The target is a putative endonuclease from Bacteroidota: MWAFLIFSTFSMKEFYVYAIKSLERNYIYVGMTDNPERRFDEHNSGKGKATKPYAPFRMIFLEKVGPREAARKREKYLKSGVGKEFLRNLI

The starting nanobody, numbered sequentially along its chain: QVQLQESGGGLVQAGGSLRLSCTASGRTSRIYAMGWFRQAPGKDREFVAAINWEDGSTDNAGSVKGRFTISRDNAKNTVYLQMNSLKPEDTAVYYCAASLTTNYPREQGYLYWGQGTQVTVSS

Modelled complex:
Amino acid sequence: MWAFLIFSTFSMKEFYVYAIKSLERNYIYVGMTDNPERRFDEHNSGKGKATKPYAPFRMIFLEKVGPREAARKREKYLKSGVGKEFLRNLI
Amino acid sequence: QVQLQESGGGLVQAGGSLRLSCTASGRTSRIYAMGWFRQAPGKDREFVAAINWEDGSTDNAGSVKGRFTISRDNAKNTVYLQMNSLKPEDTAVYYCAASLTTNYPREQGYLYWGQGTQVTVSS
Repeated sequence: MWAFLIFSTFSMKEFYVYAIKSLERNYIYVGMTDNPERRFDEHNSGKGKATKPYAPFRMIFLEKVGPREAARKREKYLKSGVGKEFLRNLI
Repeated sequence: QVQLQESGGGLVQAGGSLRLSCTASGRTSRIYAMGWFRQAPGKDREFVAAINWEDGSTDNAGSVKGRFTISRDNAKNTVYLQMNSLKPEDTAVYYCAASLTTNYPREQGYLYWGQGTQVTVSS
């Protein structure tokens, strides 16, 4: 039983940072998630509070980062001025 | 969910050719790019080639430029890697990968991965 708890405890979630672009508006949203496919579907079905008015979306950036705190730092960078310019140049 | 299945690996003599295939199944309408990566024993996985699923444009790593060609058949949801002039240093497990976006060709931007197919190039 202890071994099963250790495996369960050490089964780390992998976090991703992503950016989505509205197909119809000049709008880019940056987020982080452990499940990019589900999160993208949520945005496109209008379940993202902040993004609902801008659906539908195309994903323009996806990066596997790993630990939650590292993904948070990466997300913060992409929301910065330099990060936004990088994302705009991907379009 | 998207599933990827590679095929076409095997043993080939140096100077020879091999063609890898990777077929996508499941929710394939969300695939925007597909690519090939490889990993030799004791080395990091490295980018080989990628293709934009919509317009067919391609990108190749410098180490395989002129020798490997990536191509697609959208009707079959299949990507190919034609490998010519093979060298012993091309020996690796080759992985097919797929992405939700065309804009980030690095390994970390690929969400779906196959199990890999072994390519062995003998001298």

All structures and binding effects here come from computation, not from measurement.

Round 1 puts asparagine in place of Arg30 in CDR1 and valine in place of Pro105 in CDR3, and there is reason to expect stronger binding. Arginine forms salt bridges with the target's helical Glu37 and Asp41. The shorter, neutral asparagine hydrogen-bonds to both and adds packing against target Phe40. Position 105 makes no lasting contact either way, though losing proline may alter the loop. Both replacements are kept in the reference, the best design so far.

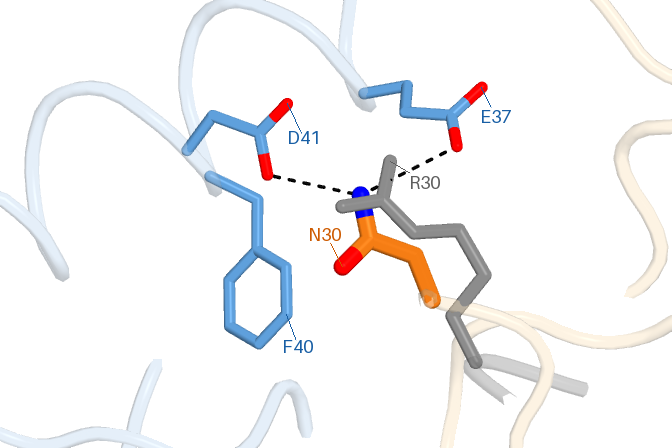
Asparagine in place of Arg30 by target Glu37, Phe40 and Asp41, with the old side chain gray, the new orange and target residues blue. Dashes in these pictures mark polar contacts in a single prediction; the text goes by what most predictions agree on, which may be fewer bonds.

With arginine in place of Glu54, isoleucine in place of Leu100 and serine in place of Thr102, predicted binding improves in round 2. Position 54, in CDR2, stays off the target. In CDR3, isoleucine keeps target Met59 and trades Glu37 for Leu62, a more natural hydrophobic partner. Serine retains the backbone pairing with Met59, a strand residue, and adds another hydrogen bond to its backbone. All three join the reference.

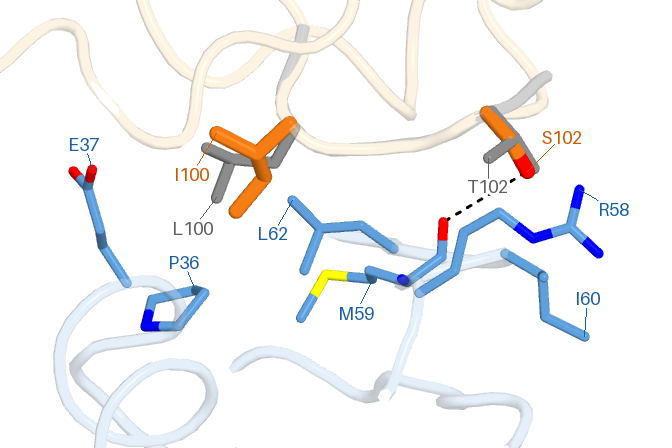
Isoleucine and serine in place of Leu100 and Thr102, near target Arg58, Met59 and Leu62.

Modelling arginine in place of Asn30 and leucine in place of Ile100 in round 3 suggests poorer binding. The salt bridges return, but leucine only grazes target Glu37 and Met59, and the binder's Ser102 loses its backbone pairing. Added charge attraction apparently cannot offset a looser CDR3, so the reference stands.

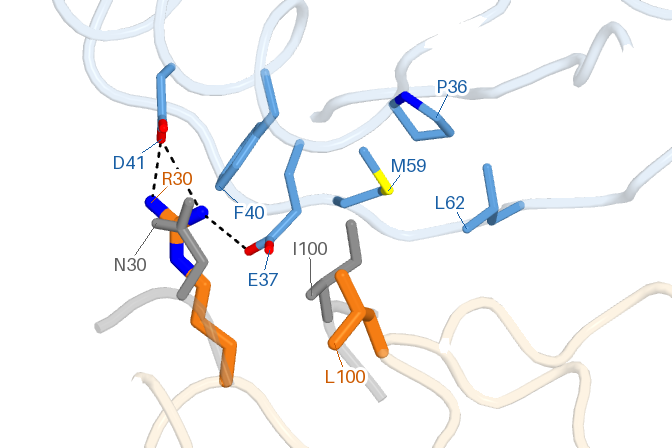
Arginine and leucine in place of Asn30 and Ile100, near target Glu37, Asp41 and Met59.

Incorporating leucine in place of Asn103 and phenylalanine in place of Leu111 in round 4 is predicted to reduce affinity sharply. No reliable bound arrangement emerges. Asn103 only brushes the target, whereas Leu111 nestles against target Tyr16 and Leu62, where a rigid ring may fit badly.

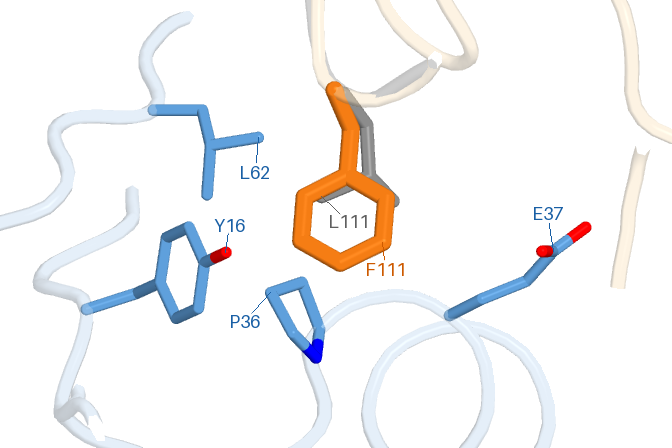
Phenylalanine in place of Leu111, laid onto the earlier pose near target Tyr16 and Leu62.

Round 5 tries asparagine in place of Thr101 and arginine in place of Ser102, and much weaker binding is expected. The complex is too uncertain to read contacts from. Asparagine lacks the methyl group threonine can offer target Met59 and Leu62, and arginine brings positive charge near target Arg58.

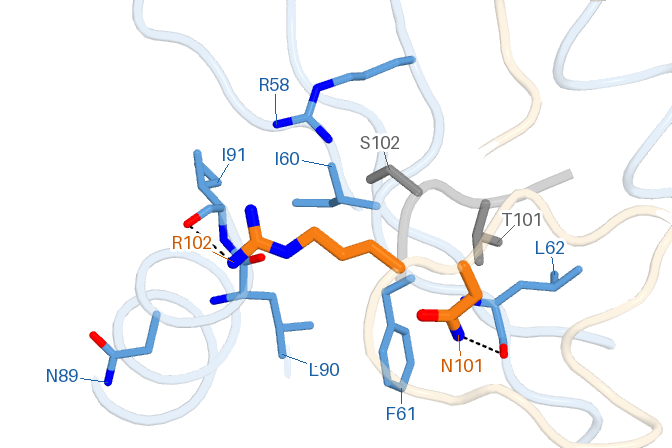
Asparagine and arginine in place of Thr101 and Ser102, near target Arg58, Ile60 and Leu62.

After tyrosine in place of Arg106 and lysine in place of Leu111 in round 6, modelled binding deteriorates greatly. The binder's placement is unresolved. Arg106 has no stable contact to lose, while lysine would bring a charge to the hydrophobic patch at target Tyr16 and Leu62.

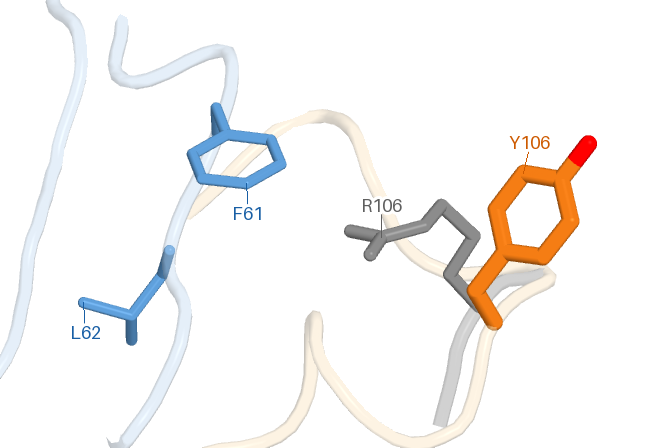
Tyrosine in place of Arg106, laid onto the earlier pose near target Phe61 and Leu62.

Modelling threonine in place of both Ile100 and Ser102, with arginine in place of Leu111, suggests far poorer binding in round 7. No convincing complex forms. Ile100 and Leu111 both lean on target Leu62, and making them polar or charged plausibly undermines that packing.

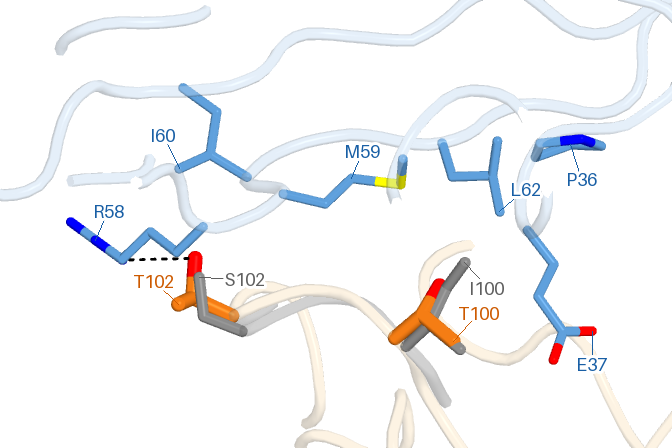
Threonines in place of Ile100 and Ser102, near target Arg58, Met59 and Leu62.

In round 8, incorporating serine in place of Tyr32, proline in place of Thr101 and lysine in place of Gly109 should cut predicted affinity severely. The docking is unreliable, but each could hurt. Serine removes the CDR1 ring resting on target Arg58, proline constrains the backbone beside the target strand, and lysine adds bulk and charge near target Leu62.

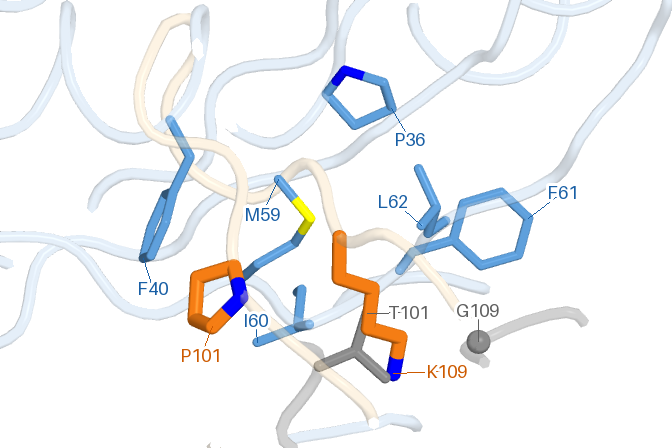
Proline and lysine in place of Thr101 and Gly109, laid onto the earlier pose near target Met59 and Leu62.

Round 9 combines arginine in place of Asn30, leucine in place of Ile100 and threonine in place of Ser102, giving reason to expect much weaker binding. Arginine bridges only to target Asp41, leucine packs only on Met59, and threonine has no lasting contact. Threonine is the sole difference from round 3, so serine appears preferable in this setting.

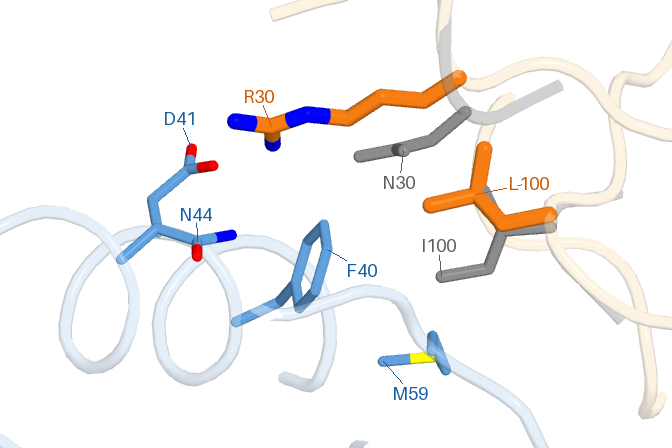
Arginine and leucine in place of Asn30 and Ile100 near target Phe40, Asp41 and Met59, with the old binder laid onto the new pose.

With histidine in place of Arg27, tryptophan in place of Asn30 and phenylalanine in place of Asn103, computed binding falls steeply in round 10. No trustworthy pose is found. Mostly neutral histidine is a poor substitute in the CDR1 salt bridge to target Asp41, and tryptophan is unlikely to reproduce asparagine's hydrogen bonds to both acids.

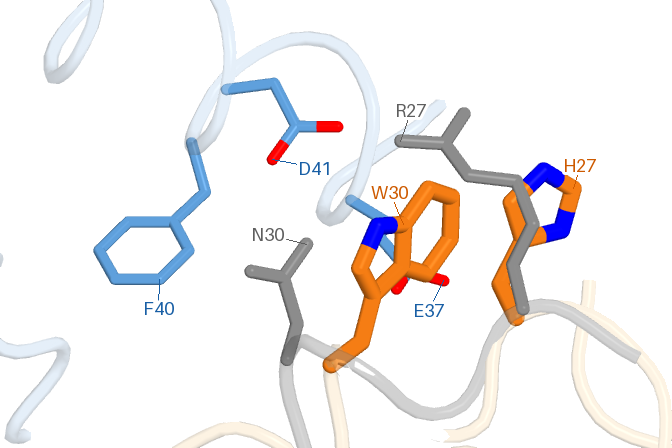
Histidine and tryptophan in place of Arg27 and Asn30, laid onto the earlier pose near target Glu37, Phe40 and Asp41.

Modelling aspartate in place of both Ser102 and Tyr112, with asparagine in place of Leu111, points to far poorer binding in round 11. The interface is left undefined. Tyr112 hydrogen-bonds to target Glu37, which aspartate would tend to repel, and asparagine gives up leucine's hydrophobic surface.

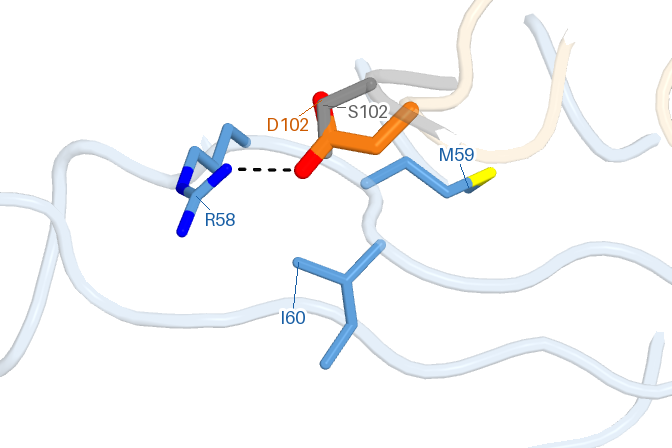
Aspartate in place of Ser102, near target Arg58, Met59 and Ile60.

Incorporating threonine in place of Ser102, serine in place of Gly109 and isoleucine in place of Leu111 in round 12 is predicted to lower affinity greatly. All three positions keep their contacts, though the binder's Tyr32 leaves target Arg58 and its Ile100 leaves target Leu62. These modest shifts do not explain so large a drop.

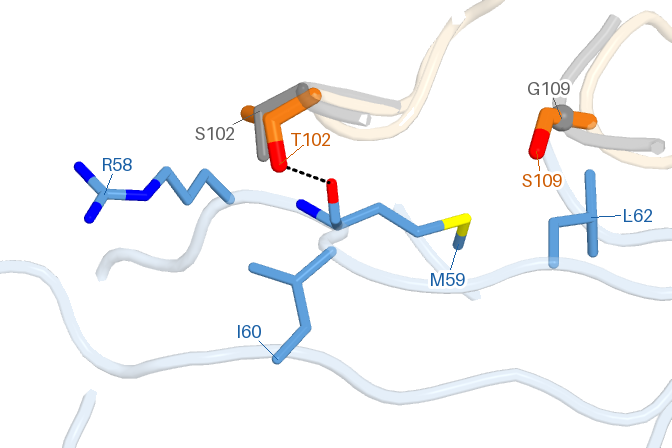
Threonine and serine in place of Ser102 and Gly109, near target Arg58, Met59 and Leu62.

Round 13 pairs arginine in place of Asn30 with tyrosine in place of Arg106, and binding is expected to be much weaker. Arginine engages target Asp41 but gives up Glu37 and Phe40, tyrosine finds no partner, and the binder's Tyr32 slips off target Arg58. The compact amide at position 30 seems to suit this helix better.

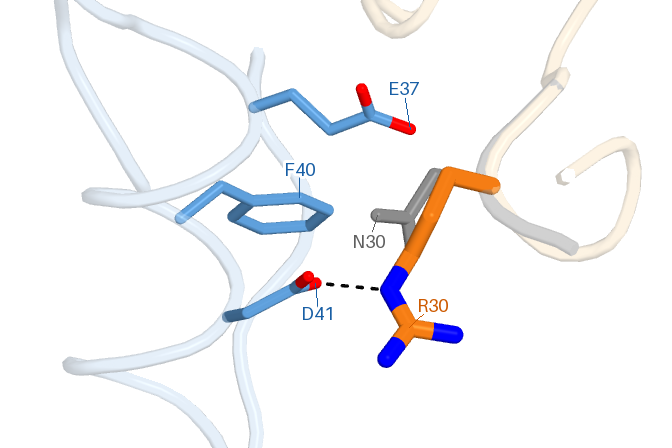
Arginine in place of Asn30, near target Glu37, Phe40 and Asp41.

After aspartate in place of Arg27 and asparagine in place of Ile100 in round 14, predicted binding worsens markedly. No dependable complex results. Aspartate would turn attraction to target Asp41 into repulsion, and asparagine is a poor match for hydrophobic Met59 and Leu62.

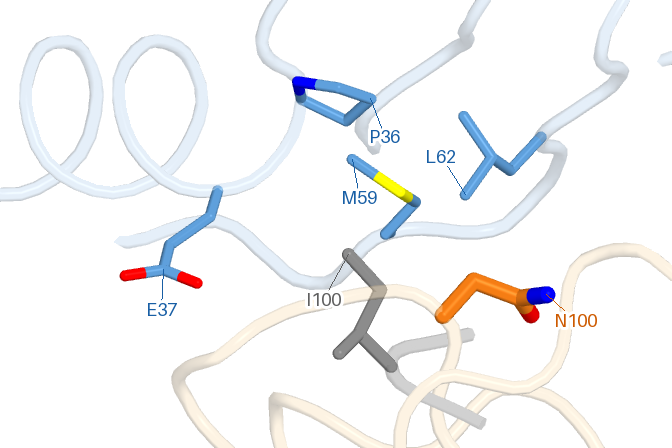
Asparagine in place of Ile100, near target Pro36, Glu37, Met59 and Leu62.

For round 15, modelling glutamate in place of both Tyr32 and Ile100, with methionine in place of Asn103, suggests far poorer binding. The binder's position is again uncertain. Glutamate at 32 could in principle pair with target Arg58, but at 100 it would put a charge against hydrophobic residues, close to target Glu37.

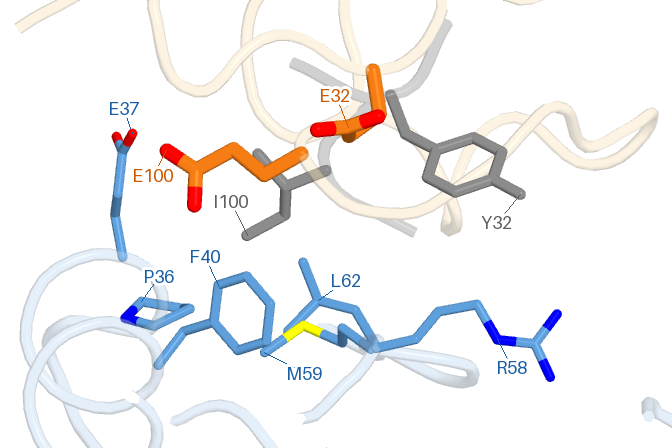
Glutamates in place of Tyr32 and Ile100, laid onto the earlier pose near target Glu37, Arg58 and Met59.

Incorporating valine in place of Tyr32, leucine in place of Ile100 and alanine in place of Arg106 in round 16 is predicted to reduce affinity. Valine loses target Arg58, and alanine makes no steady contact. Leucine packs on target Pro36, Glu37 and Met59, but the binder's Ser102 loses its hydrogen bonds to Met59, which may outweigh gains elsewhere. The round 2 design remains the reference.

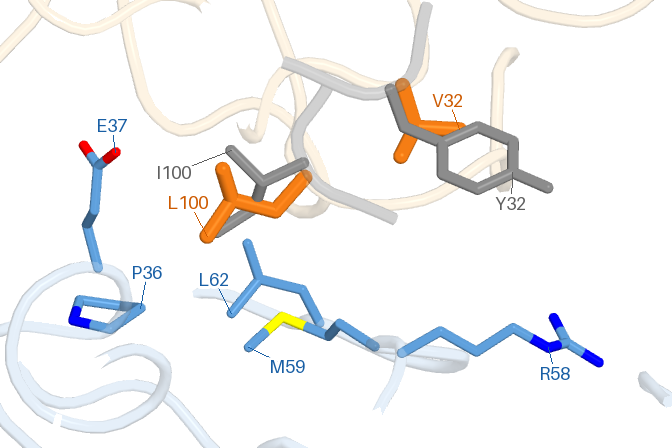
Leucine and valine in place of Ile100 and Tyr32, near target Pro36, Arg58 and Met59.

Round 17 brings threonine in place of Ser99, leucine in place of Arg106 and alanine in place of Gly109, and there is reason to expect much stronger binding. Leucine packs against target Glu63, where arginine had no stable contact. Alanine's methyl group settles on Leu62, which glycine only skims, while position 99 stays off the target.

Elsewhere, the binder's Thr101 gains hydrogen bonds to the backbone of target Met59 and Phe61, its Ile100 trades Leu62 for Phe40, and its Tyr32 and Ser102 leave Arg58. CDR3 appears better seated along the strand, though no single replacement can be credited. All three enter the reference.

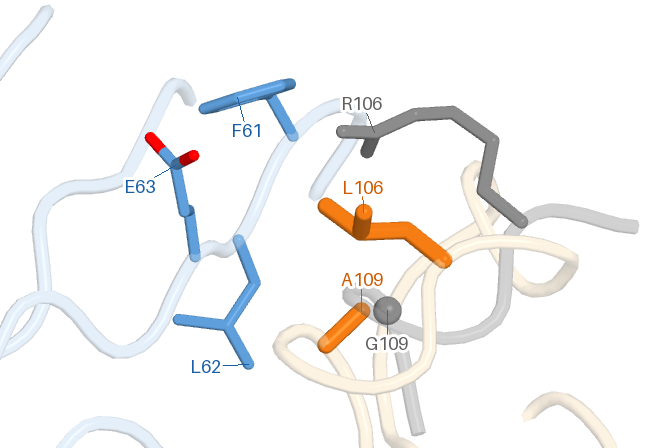
Leucine and alanine in place of Arg106 and Gly109, near target Phe61, Leu62 and Glu63.

With histidine in place of Asn30 and tyrosine in place of both Ser102 and Asn103, modelled binding deteriorates greatly in round 18. The tyrosines pack on target Ile60, Phe61 and Leu90. However, histidine loses the hydrogen bond to Glu37 and the packing on Phe40, and the binder's Ile100 leaves both residues. Extra strand contact seemingly cannot replace the hold on the helix.

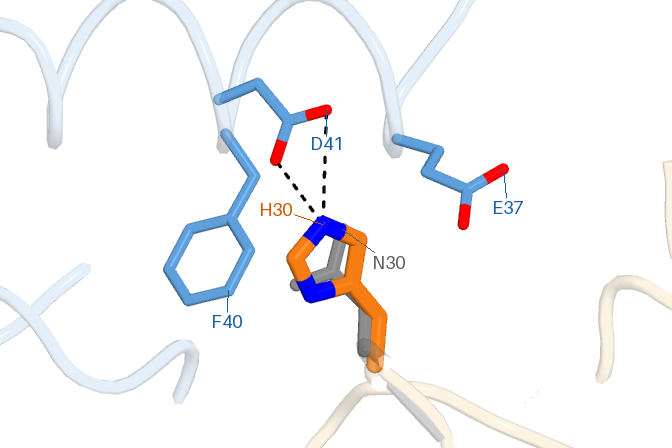
Histidine in place of Asn30, near target Glu37, Phe40 and Asp41.

Modelling tyrosine in place of Thr101, lysine in place of Ser102 and phenylalanine in place of Tyr112 in round 19 suggests far poorer binding. No credible pose remains. Larger side chains may disrupt the close fit along the target strand, and phenylalanine lacks the hydroxyl to hydrogen-bond with target Glu37.

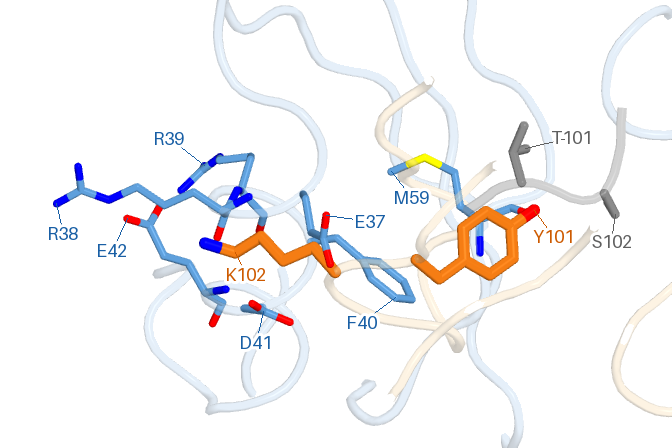
Tyrosine and lysine in place of Thr101 and Ser102, laid onto the earlier pose near target Glu37, Phe40 and Met59.

The best design is that of round 17, predicted to bind far better than the start through a confidently modelled interface: QVQLQESGGGLVQAGGSLRLSCTASGRTSNIYAMGWFRQAPGKDREFVAAINWRDGSTDNAGSVKGRFTISRDNAKNTVYLQMNSLKPEDTAVYYCAATITSNYVLEQAYLYWGQGTQVTVSS

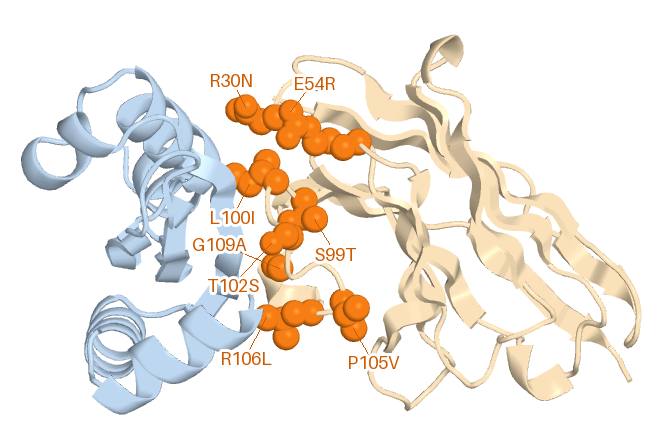
The final complex, with the target pale blue, the binder pale orange and side chains that differ from the start as orange spheres.

The predictions favor a binder that holds both the target's acidic helix and its strand from Met59 to Lys64. At the helix, they favor binder Arg27 for a salt bridge to Asp41, a compact amide at 30 to hydrogen-bond with Glu37 and Asp41, and Tyr112 for another hydrogen bond to Glu37. Isoleucine at 100 spans helix and strand, packing on target Pro36, Glu37, Phe40 and Met59.

Along the strand, small polar residues are favored: the binder's Thr101, Ser102 and Asn103 all hydrogen-bond to the target backbone, as does Gln108 at target Lys64. Nonpolar side chains complete the fit, with leucine at 106 on target Glu63, alanine at 109 on Leu62, and leucine at 111 on Tyr16, Pro36 and Leu62.

The predictions disfavor polar or charged residues at 100 and 111, bulk at 101 to 103, arginine or rings at 30, and acids facing the target's Glu37 and Asp41. Since replacements are tested in groups, these preferences are inferences from recurring patterns.